# A minibinder for a Caudovirales tail fibre assembly protein

Target, a Caudovirales tail fibre assembly protein from Enterobacterales: MKHLKNLKQYTPEIPSLGLDVTYLRDENGNDWYEHQKEYSADTIKVAYDANGIICAFSHDVSMLWPFNLSVIEFSEEDTPKKLSNTGEWLFDGENIIPRQFSQTELEKQAQQDKDQLMVLATKVIAPLQDAKDLGIATEEELTKLKAWVIFRIQTNRVEVSAAPNITWPTYPNI

Starting minibinder, 70 residues: SKEELIEETYQEYLAIMEAAYEEGDLTRGEFLINSASTQRAYALAKEGLSKPEIYKILFDFQIELMKIYQ

The predicted pose of the binder on its target:
């Protein structure tokens, strides 16, 4: 079971991937890029923060972004079927377990997430709406605008009192 | 286009940190950026960027925004 703990930015003596790359090493001095191959192809690689909270996972370790994170691998059998990157799962030092939250904490987290999505959608929509209003929007821009307006409408309708059982709208460009 | 996706990634990270700053919870902001980054990495790879290019873009965005909002 491969485990790189507390990956932090550092400057290597020999920057094997070039000078423009941000390098990470774990608490034992193991470089992130050089040690990715030590993870099994058959496992799920799980990234967790300083509080043990799981924020990312992938079968392809090279797709993880472990800045200030730790990365450990699990077999699919040892991984919860409902694993998510939404802050609901914890690595306790041995196992992946569900986090415990009060209803008030769940609703507060959902409201914060909703607010962030509303801000993002508004920033994406504004220049597209301007282009449409001036009659200069491309067909691609109009399609993107419609998708993001629908996303913002759907996000605004989310009721945070339904936490943790919220179905968030899907990003239009993923 | 890859330029549009790079800009959208920055705007997503910025929206996360702006909301986290206003709510006084920068630890939550860092968590949400880390949670978004894998999907953004996949999307950038699909547009043809190499893994070193993706790492540079995402790290630079995250590092810069964390400095601004500390």
């Amino acid at each position: 079971m491969k485990h790189l703990k507390n990956l932090k930015q550092y400057t290597p003596e020999i920057p094997s991937l070039g000078l423009d790359v941000t390098y990470l090493r774990d608490e034992n001095g193991n470089d992130w890029y050089e040690h990715q191959k030590e993870y099994s192809a058959d496992t799920i690689k799980v990234a967790y923060d300083a509080n043990g909270i799981i924020c990312a996972f992938s079968h392809d370790v090279s797709m993880l972004w472990p800045f200030n994170l730790s990365v450990i691998e699990f077999s699919e059998e040892d991984t919860p079927k409902k694993l998510s990157n939404t802050g609901e799962w914890l690595f306790d030092g041995e196992n992946i377990i569900p986090r415990q939250f009060s209803q008030t904490e769940l609703e507060k987290q959902a409201q914060q997430d909703k607010d962030q999505l509303m801000v993002l959608a508004t920033k994406v929509i504004a220049p597209l709406q301007d282009a449409k209003d001036l009659g200069i929007a491309t067909e691609e821009e109009l399609t993107k605008l419609k998708a993001w307006v629908i996303f913002r409408i759907q996000t605004n309708r989310v009721e945070v009192s339904a936490a943790p059982n919220i179905t968030w709208p899907t990003y239009p460009n993923i | 286009s890859k330029e549009e996706l790079i800009e959208e990634t920055y705007q997503e990270y910025l929206a996360i940190m702006e909301a986290a700053y206003e709510e006084g919870d920068l630890t939550r902001g860092e968590f949400l950026i880390n949670s978004a980054s894998t999907q953004r990495a996949y999307a950038l790879a699909k547009e043809g960027l190499s893994k070193p290019e993706i790492y540079k873009i995402l790290f630079d965005f995250q590092i810069e925004l964390m400095k601004i909002y500390q």

In the starting model, binder helices 2 and 3 cover a site that includes the target's C55, M63, W65, F67 and N85. Binder helix 1 lies against the target's Q116, V119 and L120. All structures and outcomes are computed rather than measured, with changes in binding inferred from how a structure prediction model rates each variant's interface.

Each candidate is made from the running best, initially the starting design.

## Around the target's M63, W65 and F67

Binder D25 grazes the target's Q112, and binder Q62 rests on the target's F67. What follows from D25Y with Q62R?

Prediction: The candidate heavily underperforms the running best in silico, with no reliable bound arrangement. Both substitutions add bulk and shift the charge, but their effects cannot be separated.

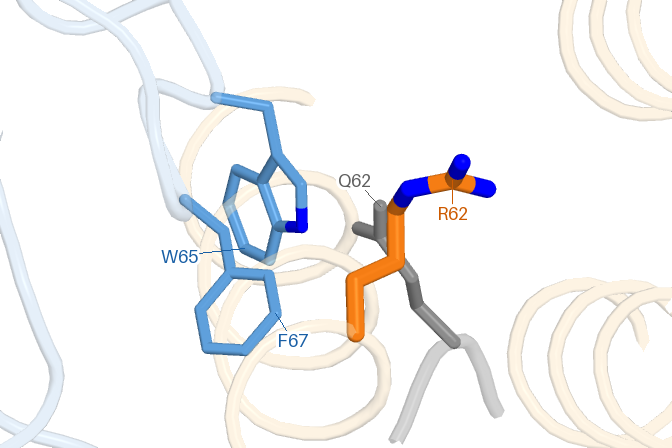
Q62R near the target's W65 and F67, with the old side chain gray, the new one orange and target residues blue. Each close-up shows one of several predicted models, with close polar atoms joined by dashes; the text counts only contacts that most of the models share.

Binder A41 only brushes the target's M63. How does A41K fare?

Prediction: It underperforms by a wide margin, and the model cannot place the binder confidently. A long, charged side chain may not fit among the present neighbours.

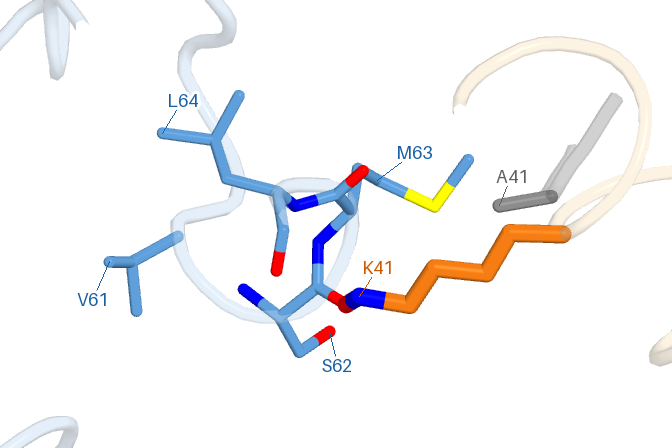
A41K beside the target's S62, M63 and L64.

Binder Y55 lies against the target's Y33 and W65 and hydrogen-bonds to Q36 and the S62 backbone. Binder I63 touches the target's F67. What do Y55L and I63V do?

Prediction: Together they greatly underperform, leaving the complex uncertain. Leucine cannot make tyrosine's hydrogen bonds and valine has less reach than isoleucine, so either could contribute.

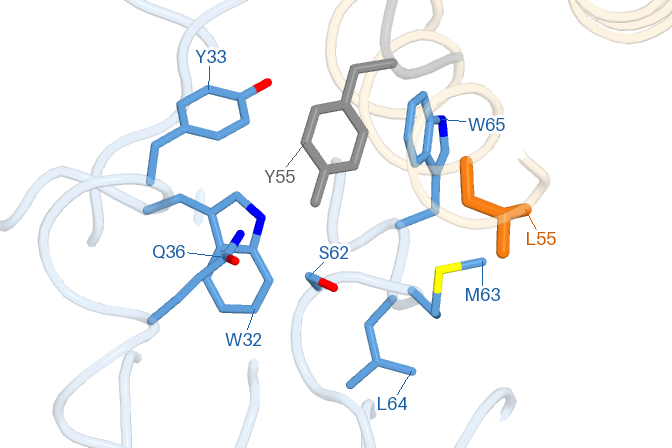
Y55L among the target's Y33, Q36, S62 and W65.

Binder S37 skims the target's W65, while binder T38 lightly meets the target's A56, F57, M63 and L64. How does S37V with T38L compare?

Prediction: This pair falls far below the running best, with no dependable pose. Lost hydroxyls or crowding by leucine might be responsible, since light contact need not mean spare room.

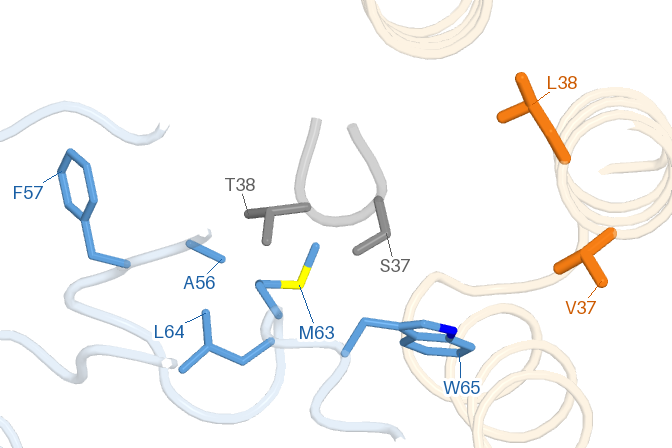
S37V and T38L with the target's A56, F57, M63, L64 and W65.

## Salt bridges, hydrogen bonds and nearby packing

Binder R28, in helix 2, leans on the target's Q109 and forms a salt bridge with D113. What is the effect of R28P?

Prediction: The candidate sharply underperforms, and its placement is unresolved. Proline removes the charge and constrains the backbone, either of which may matter.

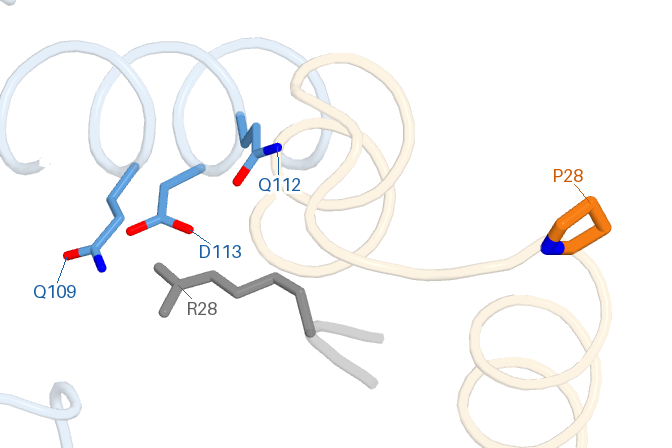
R28P near the target's Q109, Q112 and D113.

Binder E12 touches the target's L120 and hydrogen-bonds to Y171, while binder Y55 bonds to the target's Q36 and S62. What happens with E12D and Y55F?

Prediction: Performance in silico drops steeply, and no trustworthy pose emerges. The shorter acid may lose its reach, and phenylalanine keeps the ring without the bonding hydroxyl. Neither effect is isolated.

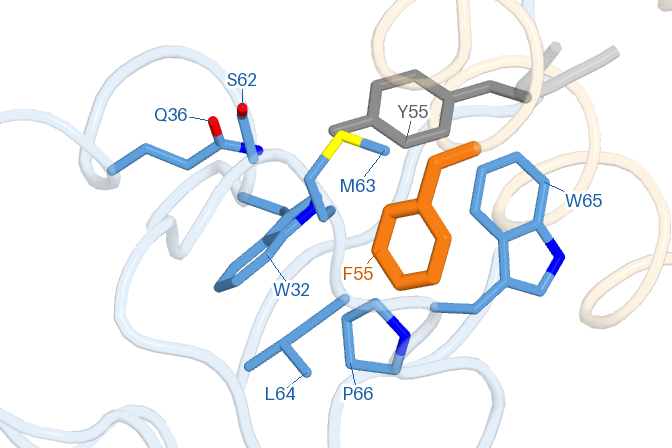
Y55F beside the target's Q36, S62 and W65.

Binder E23 contacts the target's Q112, near the like-charged D115. Binder K51 forms a salt bridge with the target's D60 and both touches and hydrogen-bonds to S62. How do E23R and K51R perform?

Prediction: They underperform severely, with no settled binding geometry. Charge alone does not explain this, because both arginines could complement nearby target acids.

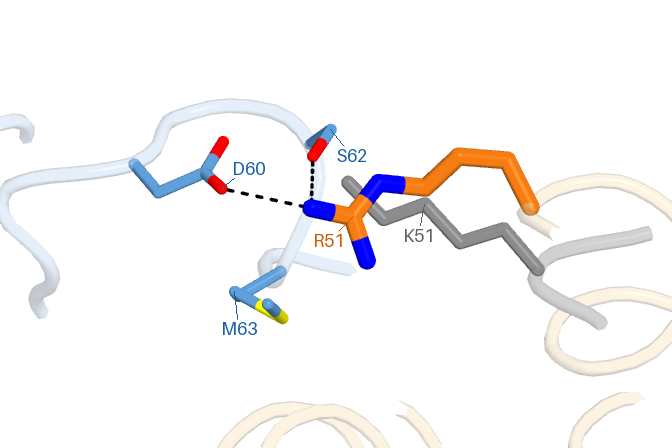
K51R with the target's D60, S62 and M63.

Binder I54 sits against the target's W65, and binder K51 pairs with the target's D60. What about K51R with I54N?

Prediction: The running best far outperforms this candidate, whose pose is unreliable. Asparagine may weaken hydrophobic packing. K51R is also suspect, appearing in both this candidate and the previous one, though in neither on its own.

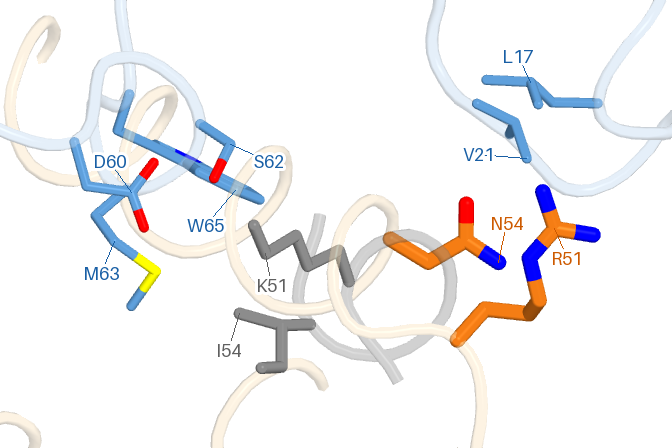
K51R and I54N near the target's D60, S62 and W65.

Binder A45 makes slight contact with the target's M63, and binder K56 lies against the target's D20. Where do A45M and K56E leave the design?

Prediction: It underperforms badly and cannot be positioned with confidence. Glutamate may repel the target's D20, or methionine may crowd the interface.

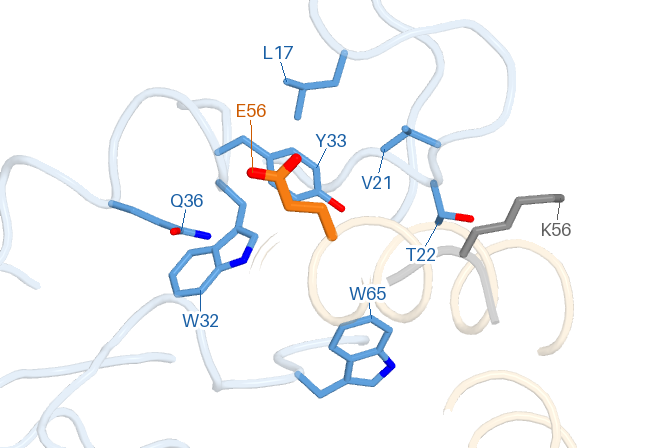
K56E with the target's L17, V21 and T22.

Binder Q62 rests on the target's F67. What does Q62E do alone?

Prediction: The substitution causes a large drop in silico and leaves the pose in doubt. Glutamate has nearly the same shape, so the likely cost is a charge beside a nonpolar ring.

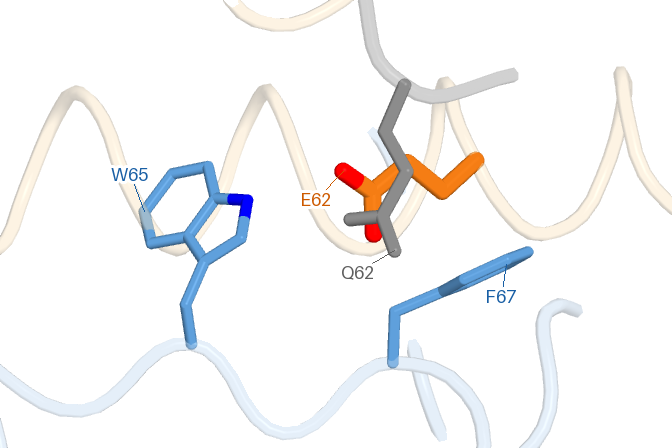
Q62E beside the target's W65 and F67.

Binder E18 forms a salt bridge with the target's K123, and binder S35 hydrogen-bonds with the target's N85 through backbone and side-chain atoms. How does E18L with S35T fare?

Prediction: It strongly underperforms, giving no credible complex. Leucine cannot keep the salt bridge, and threonine's extra methyl could disturb the hydrogen bonds.

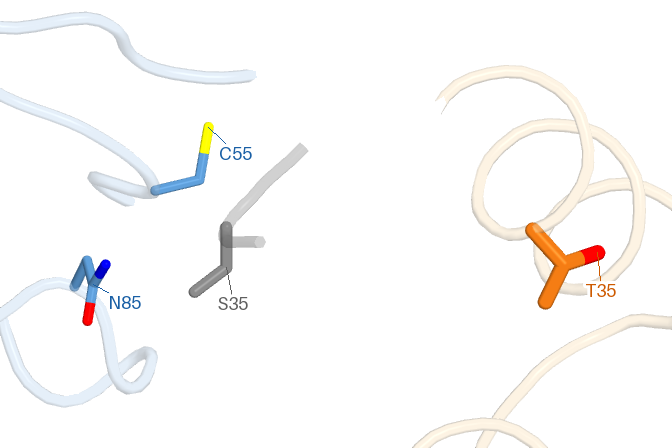
S35T near the target's C55 and N85.

## The patch around the target's T22 and F67

Binder F59, in helix 3, nestles against the target's T22, L24, W65 and F67. What comes of F59H?

Prediction: It outperforms the running best in silico by a wide margin and is carried forward. H59 keeps the packing against the target's T22, W65 and F67, gives up L24 and hydrogen-bonds to Q9. Elsewhere, binder Y55 gains a bond to the target's L64 backbone, and binder K51 loses its salt bridge. Histidine probably suits this partly polar patch because it combines a flat ring with hydrogen-bonding nitrogens.

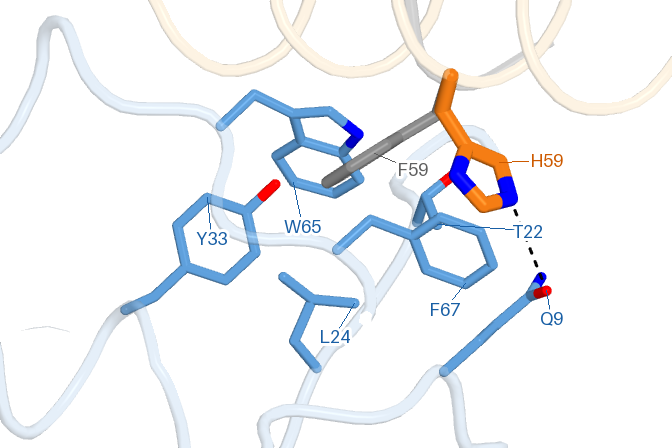
F59H among the target's Q9, T22, L24, W65 and F67.

## Along the target's S58 to W65

With H59 in place, binder A41 sits against the target's M63. How does A41K perform in this setting?

Prediction: It greatly underperforms the new running best, without a reliable pose. H59 evidently is not enough to accommodate the lysine.

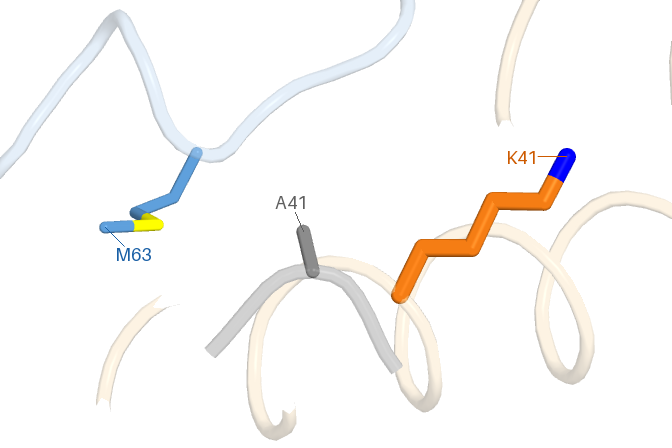
A41K next to the target's M63.

Binder A41 still meets the target's M63. Binder Y55 now touches the target's Y33, S62 and W65 and hydrogen-bonds to W32, Q36 and the S62 and L64 backbones. What do A41K and Y55N do together?

Prediction: The pair outperforms the running best, and both substitutions are kept. K41 lies along the target's M63 and takes over the bonds to the S62 and L64 backbones. N55 hydrogen-bonds to the target's Y33 and stays against W65. Binder K51 regains its salt bridge, while binder F31 and H59 add packing against the target's I54 and Q9, respectively.

Lysine and tyrosine may compete for the same backbone oxygens, with the smaller asparagine leaving them accessible. That would explain why A41K underperforms while Y55 remains, although Y55N is untested alone.

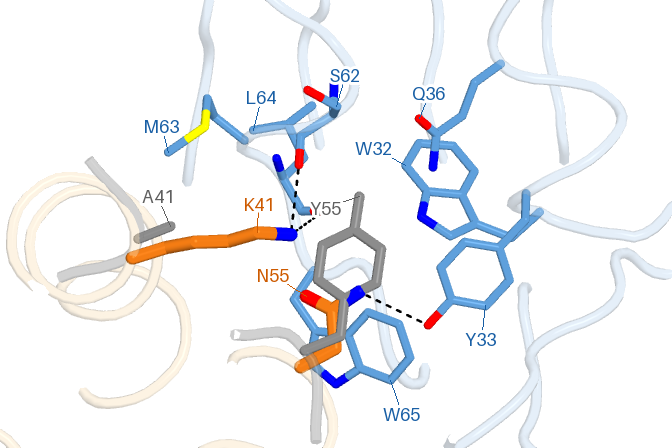
A41K and Y55N with the target's Y33, S62, M63, L64 and W65.

Binder Y42 hydrogen-bonds to the target's S58 and presses against M63. What does Y42Q change?

Prediction: The candidate roughly matches the running best and is not kept. Q42 still touches the target's M63 but lacks the S58 bond. Binder F31 and T38 lose contact with the target's I54 and M63, respectively. Binder E23 and R28 gain contacts with the target's Q112, though E23 also approaches the like-charged D115. These gains and losses may offset each other.

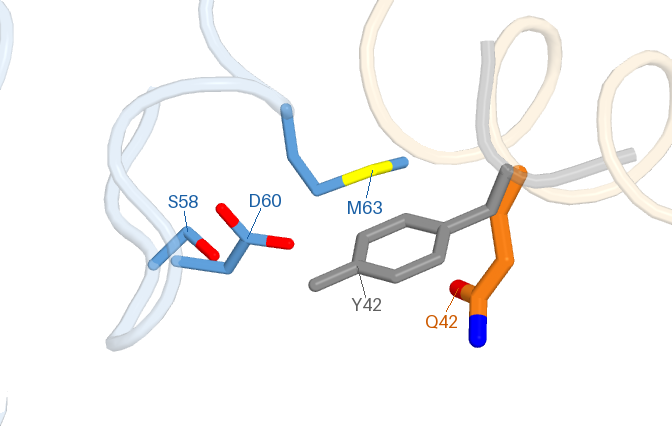
Y42Q near the target's S58, D60 and M63.

## The whole interface

The overall best carries A41K, Y55N and F59H. It far outperforms the starting design in silico and has a confidently predicted interface.

Final sequence: SKEELIEETYQEYLAIMEAAYEEGDLTRGEFLINSASTQRKYALAKEGLSKPEINKILHDFQIELMKIYQ

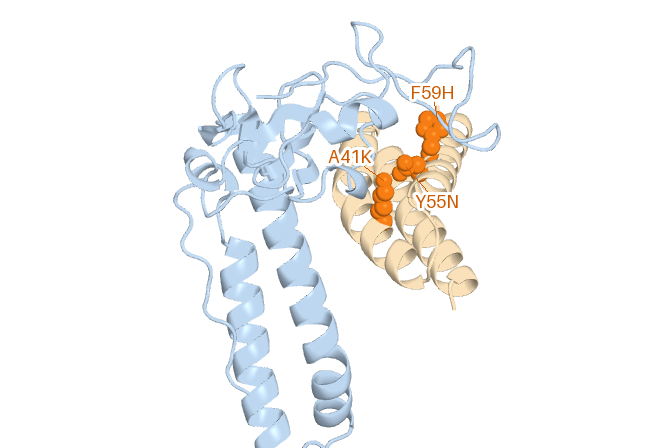
The final complex, with the target pale blue, the binder pale orange and the side chains changed by A41K, Y55N and F59H as orange spheres.

The predictions favor an interface carried by binder helices 2 and 3. On helix 2, hydrophobic F31 covers the target's I53 to C55, T86 and G87. Binder N34 packs against the target's C55 and L69, and the binder's small, polar S35 bonds to the target's N85. Binder T38, K41 and Y42 surround the target's M63, with glutamine also tolerated at 42.

On helix 3, the favored design has lysines at 51 and 56 facing the target's D60 and D20, a hydrogen-bonding ring at 59 between the target's Q9, W65 and F67, and hydrophobic I63 against that same F67. A small, polar residue at 55 goes with a long hydrogen-bond donor at 41.

In the binder, the predictions argue against K41 alongside Y55, proline at 28 and glutamate at 62. Arginine at 51 or 62, leucine at 38, a nonpolar residue at 55 and an acid at 56 also call for caution, though each appears only alongside another substitution.